Designing an antibody against BgtE-20100

The surface this antibody covers on BgtE-20100, a protein of the powdery mildew fungus Blumeria graminis, is mostly loops, mixing exposed backbone with hydrophobic and charged side chains. Every structure and outcome here reflects a computed picture of the interface, and none comes from an experiment.

Target: MPLPTTKVKFLYIAGITKLLSLFTSCDAQAGNGGHLMYTCNGQGFYSDSVETTATTVENHGFYSINGYPILYQADGLSGPGPHKLYPMLPSTLIYTSGSVSIYFLIVDRRGTAQGMVYSSGGQYVTCDKA

Starting antibody variable domains: VH: EVQLLESGGGLVQPGGSLRLSCAASGLTFSKSAMTWVRQAPGKGLEWVSGISRKGSKTYYADSVKGRFTISRDNSKNTLYLQMNSLRAEDTAVYYCAKYDEDTGVFSYWGQGTLVTVSS VL: DIQMTQSPSSLSASVGDRVTITCRSSQGLINNLAWYQQKPEKAPQSLIYATNRLASGVPSRFSGSGSGTDFTLTISNLQPEDFATYYCQQHYNPPRTFGGGTKVEIK

The predicted pose of the binder on its target:
Amino acid sequence: MPLPTTKVKFLYIAGITKLLSLFTSCDAQAGNGGHLMYTCNGQGFYSDSVETTATTVENHGFYSINGYPILYQADGLSGPGPHKLYPMLPSTLIYTSGSVSIYFLIVDRRGTAQGMVYSSGGQYVTCDKA
Amino acid sequence: EVQLLESGGGLVQPGGSLRLSCAASGLTFSKSAMTWVRQAPGKGLEWVSGISRKGSKTYYADSVKGRFTISRDNSKNTLYLQMNSLRAEDTAVYYCAKYDEDTGVFSYWGQGTLVTVSS
Amino acid sequence: DIQMTQSPSSLSASVGDRVTITCRSSQGLINNLAWYQQKPEKAPQSLIYATNRLASGVPSRFSGSGSGTDFTLTISNLQPEDFATYYCQQHYNPPRTFGGGTKVEIK
Repeated sequence: MPLPTTKVKFLYIAGITKLLSLFTSCDAQAGNGGHLMYTCNGQGFYSDSVETTATTVENHGFYSINGYPILYQADGLSGPGPHKLYPMLPSTLIYTSGSVSIYFLIVDRRGTAQGMVYSSGGQYVTCDKA
Repeated sequence: EVQLLESGGGLVQPGGSLRLSCAASGLTFSKSAMTWVRQAPGKGLEWVSGISRKGSKTYYADSVKGRFTISRDNSKNTLYLQMNSLRAEDTAVYYCAKYDEDTGVFSYWGQGTLVTVSS
Repeated sequence: DIQMTQSPSSLSASVGDRVTITCRSSQGLINNLAWYQQKPEKAPQSLIYATNRLASGVPSRFSGSGSGTDFTLTISNLQPEDFATYYCQQHYNPPRTFGGGTKVEIK
């Protein structure tokens, strides 16, 4: 039987060190939700929120909440039209109801995120891509 | 060519039940959200119910909630409306319609099937 | 529920006329307003989406306009095939609701 198999506990302890590294990665990712994709008026928006919102638009396209998703037309949009806007929250949370913020994701016909805009002075301002 | 064909209408007494069917062809049914809209004789249009393309989300007008059940069988390209506890005010032509994800409106409609609820 | 009020309920017009149909919502919409045309004993057909965009195959004599709570369908140069009932519809919030309809009749 296992004699010097305190190696089993040693492997578990060594695995704890690697798990701490993985836990640190998970903790950092939970705080930001992926990598930065857009900056809108100083507010950052991260890939997990962007991708989840784009999927939400694809799944809920026939059913509007407070007018969203809404058809959006502008020059220079990437991806196949028509494009739609859907609200983004200034957090990792996904918009599902209630008051909208000023931030919106642009989603193309295939459900792909194609940029963001924010509302300012009654107009949409294009956000910077990271 | 997109075609929607409703069936299952008829005369029924108050408190009775009917199941409407809508056979779809010429479209990718499994990628289309669907709806039922009704029109009482000589009256306007009333939205009744809607269903997401996979059937995972269903929506009802308050006037039918709890009595009607929308469903779909994507393997048969068929939309259903189970109508229970029917009332005289449910008398209408019932249309099925396809939601158009590109425009946000109902782009294709069936011819309708008449449901008459009368003693 | 969002109430949609159309006016007039009916109107009479001659071929060649310009007619205007109004639709008022009980709440502000963005552009989530559609128009449908229904000919007698036929199903409705989509006419205008997103307030002012023509559905496929719809002649350019049809136009839509409006914002907020007030929306308009205009038919210029009315044709015999345009005698029908017209419905607006909001899809801003569920349930989707229609106006009461406007019947356009030949004078």

Numbering runs sequentially along each chain. Initially, the heavy chain surrounds target F62 and reaches target P82, while the light chain follows target residues 62 to 73. Each design modifies the reference, the best design so far, beginning with this antibody.

1. Q: Heavy-chain G104, in CDR-H3, makes no steady contact, and light-chain N93 hydrogen-bonds to target N66. What comes of heavy-chain G104F with light-chain N93G?

A: The design ranks far higher and becomes the reference. F104 lies against target P69, I70, L71 and K84, while G93 gives up the bonds to target N66. The ring probably fills a hydrophobic space that glycine left empty, though the substitutions are not tested separately.

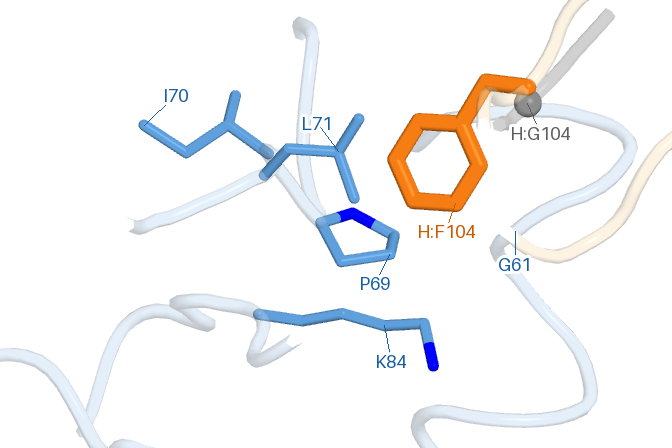
Heavy-chain G104F near target P69, I70, L71 and K84, with the old residue gray, the new orange and the target blue. Dashes in these pictures mark polar contacts in a single prediction; a bond that most other predictions lack is treated as absent in the text.

2. Q: Heavy-chain Y99 hydrogen-bonds to the backbone of target G61 and F62, and F104 covers the target's L71 patch. Light-chain I30 touches target G67, Y68 and I70, and light-chain Y49 meets target L71. What about heavy-chain Y99R/F104I with light-chain I30L/Y49I?

A: Predicted affinity is far lower. No reliable pose emerges to explain why, but removing three aromatic rings may strip away too much packing surface.

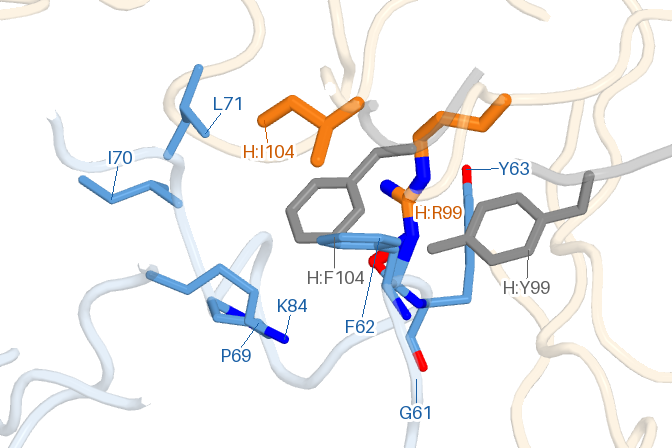
Heavy-chain Y99R/F104I beside target G61, F62, P69 and L71.

3. Q: Heavy-chain E101 grazes target K84, and light-chain N32 hydrogen-bonds to the backbone of target G67. How does heavy-chain E101S with light-chain N32T fare?

A: It ranks lower. S101 gains a backbone hydrogen bond to target K84, but T32 merely rests against target G67, and light-chain Y92 loses its bond to target N66. Threonine may lack the reach of asparagine's amide.

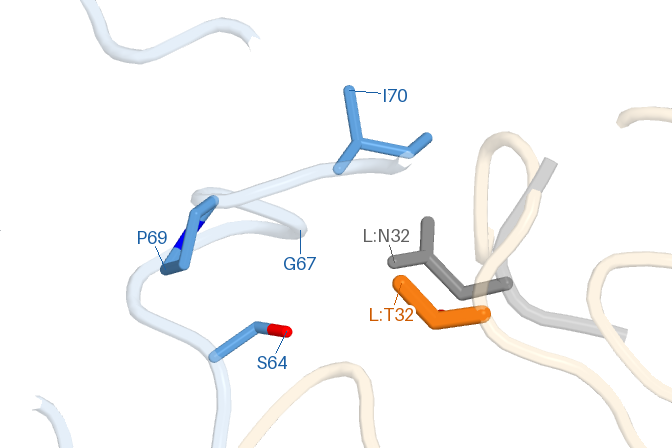
Light-chain N32T near target S64, G67 and I70.

4. Q: Heavy-chain D102 touches target P82 and forms a salt bridge with target R109, while heavy-chain Y99 bonds to the target backbone. Heavy-chain I51 and light-chain G93 brush target F62 and S64, respectively. What follows from heavy-chain I51V/Y99L/D102Q with light-chain G93R?

A: The design ranks far lower. Its placement is too uncertain to read contacts from, although losing both the tyrosine hydroxyl and the aspartate charge could contribute.

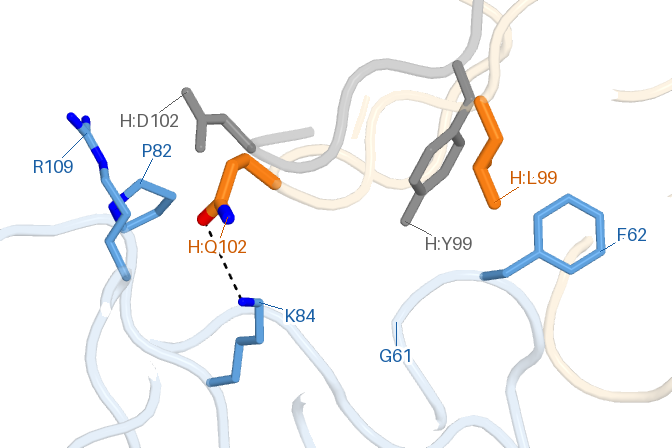
Heavy-chain Y99L/D102Q with target G61, F62, P82 and R109.

5. Q: Heavy-chain Y59 rests on target F62 and Y63. Heavy-chain F104 and light-chain Y49 meet target L71, which light-chain A50 only skims. Where does heavy-chain Y59W/F104Y with light-chain Y49M/A50I land?

A: Far lower than the reference. Added bulk around target L71 might cause crowding, but without a dependable pose that remains a guess.

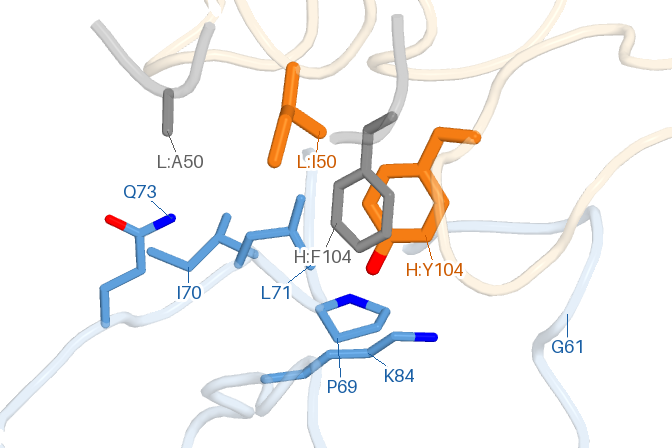
Heavy-chain F104Y and light-chain A50I around target P69, I70 and L71.

6. Q: Heavy-chain D102 pairs with target R109, and heavy-chain F104 covers target P69 to L71. Light-chain R53 grazes target L71 to Q73, and light-chain Y92 bonds to target N66 and G67. What happens with heavy-chain D102W/F104W and light-chain R53F/Y92H?

A: Predicted affinity is higher, making this the reference. In a shifted pose, W102 spreads across target V57, P82, K84, D108 and R109, and W104 meets target H60, S64 and P69. F53 covers target L71 to Q73 and P82, while the H92 backbone bonds to target S64. Broader packing plausibly outweighs the aspartate's lost salt bridge, especially as heavy-chain D100 now pairs with target R109.

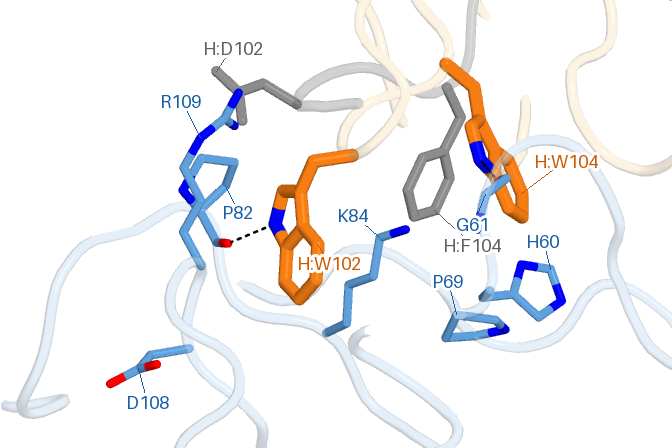
Heavy-chain D102W/F104W among target H60, P69, P82, K84 and R109.

7. Q: Heavy-chain Y59 still lies on target F62 and Y63, and light-chain Y49, a framework residue, on target L71. What do heavy-chain Y59G and light-chain Y49F do?

A: The ranking is about the same, and design 6 remains the reference. F49 keeps the contact with target L71, so the hydroxyl seems dispensable. G59 makes no steady contact, but heavy-chain K57 reaches target Y63, perhaps compensating.

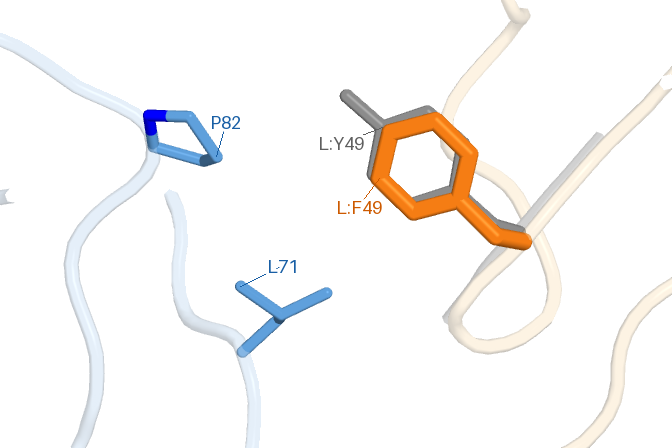
Light-chain Y49F beside target L71 and P82.

8. Q: Light-chain F53 covers target L71 to Q73 and P82, light-chain N32 bonds to target G67, and heavy-chain Y59 touches target F62 and Y63. How does heavy-chain Y59F with light-chain N32T/F53W compare?

A: It ranks far lower. Both new rings keep their predecessors' partners, whereas T32 loses the hydrogen bond. As in design 3, suspicion falls on N32T, though the contacts do not fully explain so large a drop.

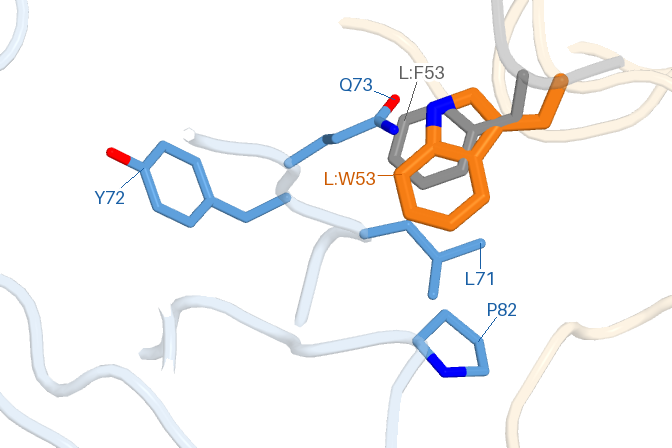
Light-chain F53W near target L71, Y72, Q73 and P82.

9. Q: Heavy-chain W102 spans target V57, P82, K84, D108 and R109, while heavy-chain W104 touches target H60, S64 and P69 and bonds to target G61. What is the effect of W102V/W104F?

A: Predicted affinity is much lower. V102 reaches only target P82, and heavy-chain D100 loses its salt bridge. Since F104 is well seated against target H60, P69, L71 and K84, the small valine is the likelier cause.

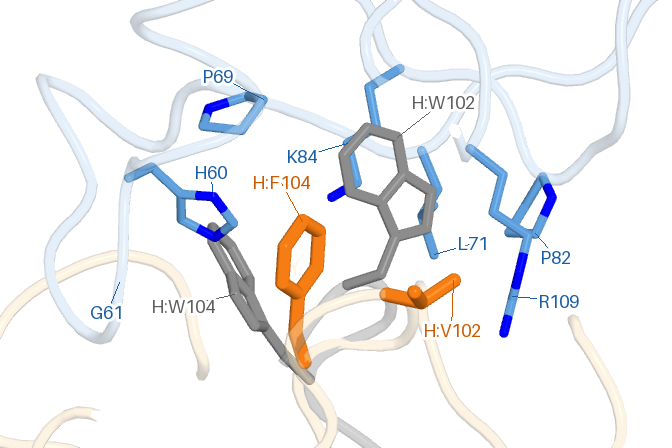
Heavy-chain W102V/W104F with target H60, P69, P82 and K84.

10. Q: Heavy-chain Y59 and Y99 both lean on target F62, and heavy-chain W102 covers the patch around target P82. What if they become Y59I/Y99V/W102E?

A: The result ranks far lower. I59 preserves its contacts, but V99 hardly reaches target F62. E102 touches target P82 and R109 without forming a salt bridge, suggesting that a negative charge here does not replace a broad ring.

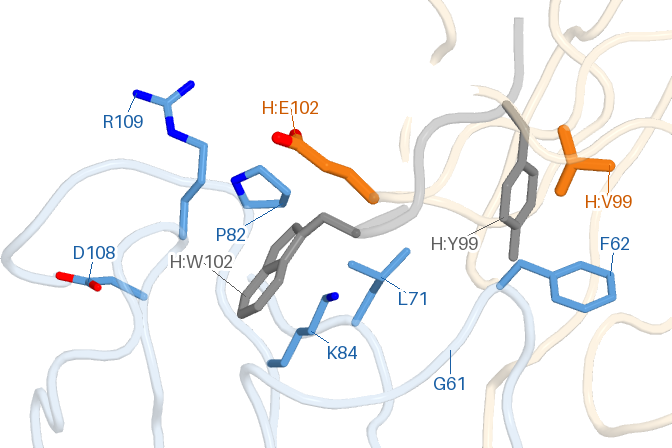
Heavy-chain Y99V/W102E near target F62, P82, D108 and R109.

11. Q: Heavy-chain W104 sits against target H60, S64 and P69, light-chain F53 against target L71 to Q73 and P82, and light-chain P94 against target F62 and Y63. How about heavy-chain W104F with light-chain F53R/P94L?

A: This ranks higher and is carried forward as the reference. F104 contacts target H60, P69, L71 and K84, light-chain R53 target Q73, and L94 target F62. Heavy-chain R53 and E101 gain hydrogen bonds to target N59 and K84, respectively. The loops may settle better together, though no substitution can be credited alone. Because design 9 shares W104F, its fall points more strongly to W102V.

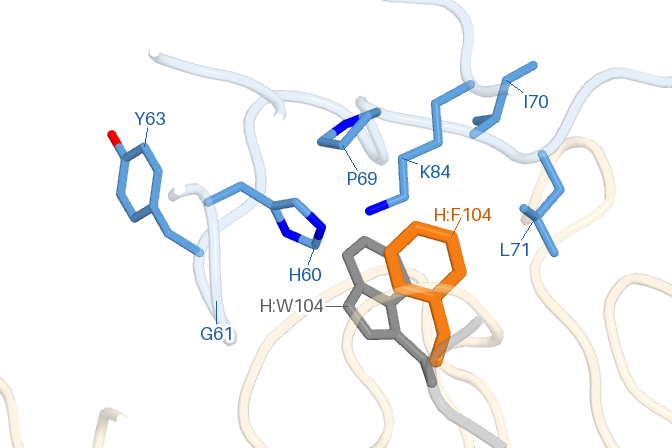
Heavy-chain W104F among target H60, P69, L71 and K84.

12. Q: Target L71 is brushed by heavy-chain T103, touched by light-chain A50 and hydrogen-bonded through its backbone by light-chain N31. Light-chain I30 rests on target Y68 and I70. What results from heavy-chain T103I with light-chain I30V/N31F/A50F?

A: A far lower predicted affinity. F50 meets target I70 and L71, but V30 and F31 lose steady contact, and I103 stays marginal. Extra hydrophobic bulk apparently cannot repay the lost hydrogen bond and packing.

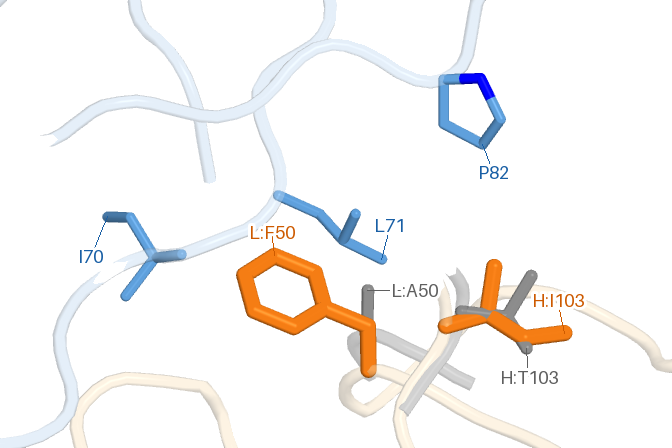
Light-chain A50F and heavy-chain T103I beside target I70, L71 and P82.

13. Q: Heavy-chain W102 covers target P82, K84, D108 and R109. Heavy-chain T103 and F106 and light-chain G93 skim target L71, F62 and S64, respectively. Where does heavy-chain W102P/T103D/F106W with light-chain G93A rank?

A: Much lower. P102 retains only target P82, and the other new residues make no steady contact. Neighboring heavy-chain E101 loses its backbone hydrogen bonds, so proline may distort CDR-H3 as well as shrink its contact surface.

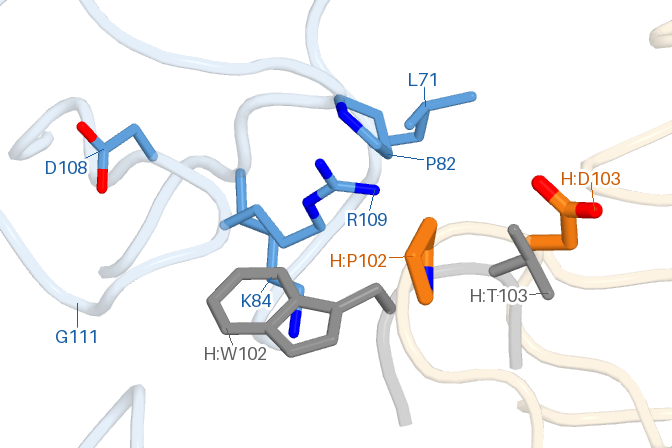
Heavy-chain W102P/T103D near target P82, K84, D108 and R109.

14. Q: Heavy-chain Y99 lies against target G61 and F62, bonding to the glycine's backbone, and light-chain L94 also touches target F62. What does heavy-chain Y99L with light-chain L94I bring?

A: Predicted affinity is lower. Both residues keep their packing partners, but leucine has no hydroxyl for the hydrogen bond. That loss is a plausible cause, although isoleucine's different branching could also matter.

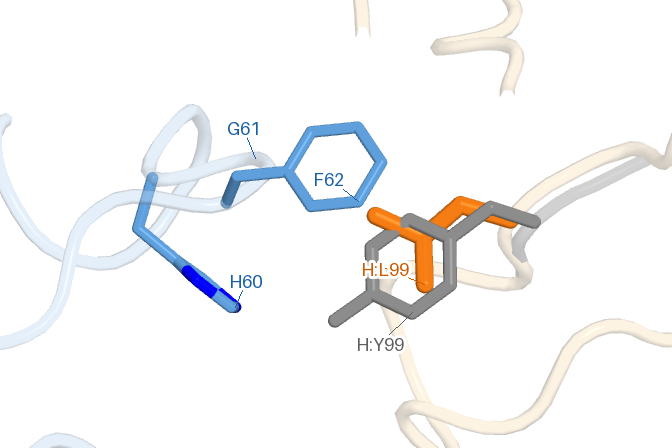
Heavy-chain Y99L beside target H60, G61 and F62.

15. Q: Heavy-chain Y59 contacts target F62, and light-chain R53 lies against target Q73. How do heavy-chain Y59I and light-chain R53N fare?

A: Predicted affinity is essentially unchanged, so design 11 stays the reference. I59 touches target F62 and Y63, and N53 hydrogen-bonds to target Q73. Both positions appear to accept different ways of meeting the target.

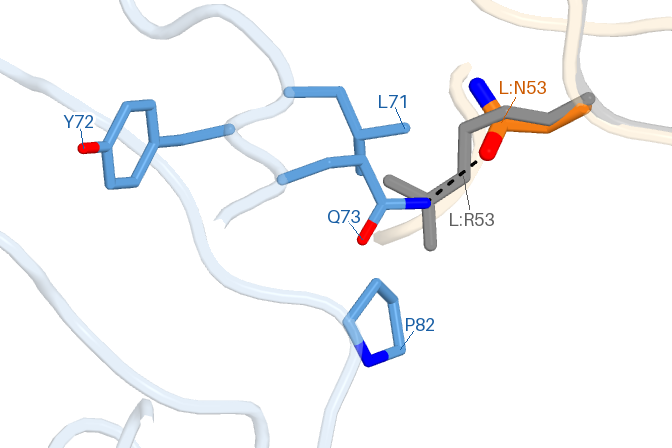
Light-chain R53N near target L71, Y72 and Q73.

16. Q: Heavy-chain Y59 touches target F62, heavy-chain W102 the patch around target P82, and heavy-chain F104 target H60, P69, L71 and K84. Light-chain A50 meets target L71. What comes of heavy-chain Y59T/W102M/F104Y with light-chain A50T?

A: The design ranks far lower. T59 moves to target Y63 and T50 keeps its partner, but M102 misses target K84 and D108. Y104 bonds to the backbone of target P69 while losing packing against target H60 and P69. New hydrogen bonds seemingly cannot offset the reduced aromatic coverage.

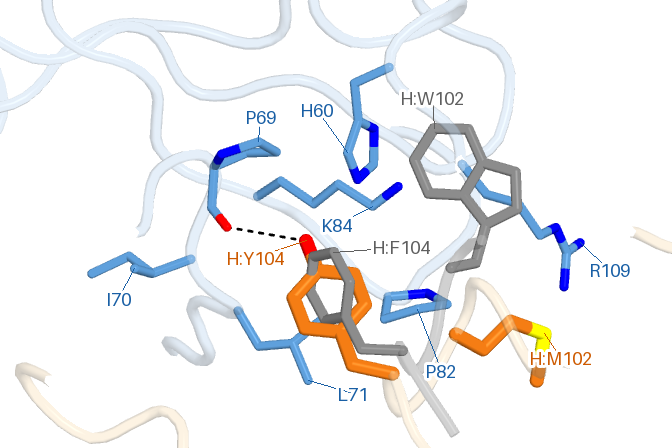
Heavy-chain W102M/F104Y with target H60, P69, P82, K84 and R109.

17. Q: Light-chain H92 rests on target N66 and G67 and bonds through its backbone to target S64, which light-chain G93 grazes. Heavy-chain I51 scarcely reaches target F62. What about heavy-chain I51W with light-chain H92T/G93Q?

A: It ranks lower. T92 keeps the backbone bond but loses the packing, while W51 and Q93 remain marginal. Heavy-chain R53 also loses its bond to target N59. These losses probably outweigh contacts gained by heavy-chain D100 and W102.

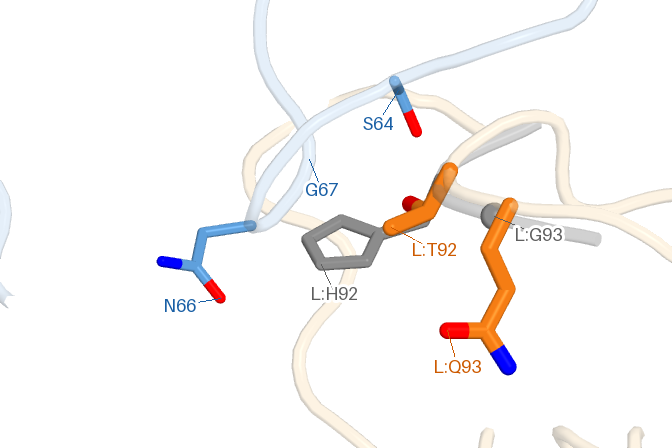
Light-chain H92T/G93Q beside target S64, N66 and G67.

Design 11 is the best overall, ranking far higher than the start, with a confidently predicted interface. It carries heavy-chain D102W/G104F and light-chain Y92H/N93G/P94L.

Final sequence: VH: EVQLLESGGGLVQPGGSLRLSCAASGLTFSKSAMTWVRQAPGKGLEWVSGISRKGSKTYYADSVKGRFTISRDNSKNTLYLQMNSLRAEDTAVYYCAKYDEWTFVFSYWGQGTLVTVSS VL: DIQMTQSPSSLSASVGDRVTITCRSSQGLINNLAWYQQKPEKAPQSLIYATNRLASGVPSRFSGSGSGTDFTLTISNLQPEDFATYYCQQHHGLPRTFGGGTKVEIK

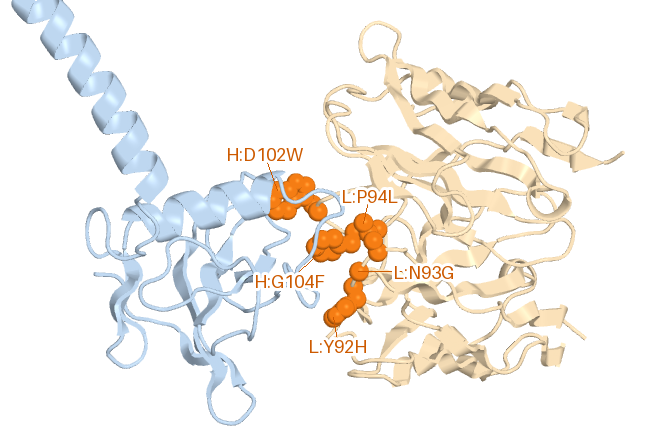
The whole final complex, with the target pale blue, the binder pale orange and side chains that differ from the start as orange spheres.

The predictions favor an aromatic CDR-H3. Heavy-chain 102 suits tryptophan, broad enough to span target P82, K84, D108 and R109. Heavy-chain 104 suits phenylalanine against target P69 and L71, with tryptophan also accommodated. Heavy-chain 99 suits tyrosine, which combines packing against target F62 with a hydrogen bond to target G61.

In the light chain, they favor N31 and N32 for bonding to exposed target backbone, I30 against target Y68 and I70, a ring at 92, and small residues at 50 and 93. Heavy-chain 59 and light-chain 53 appear more permissive.

Since substitutions always come in groups, these preferences are inferences. They argue against smaller side chains at heavy-chain 102, losing the tyrosine at heavy-chain 99, adding a hydroxyl at heavy-chain 104, and trading the light chain's hydrogen bonds to target L71 and G67 for bulk or branching.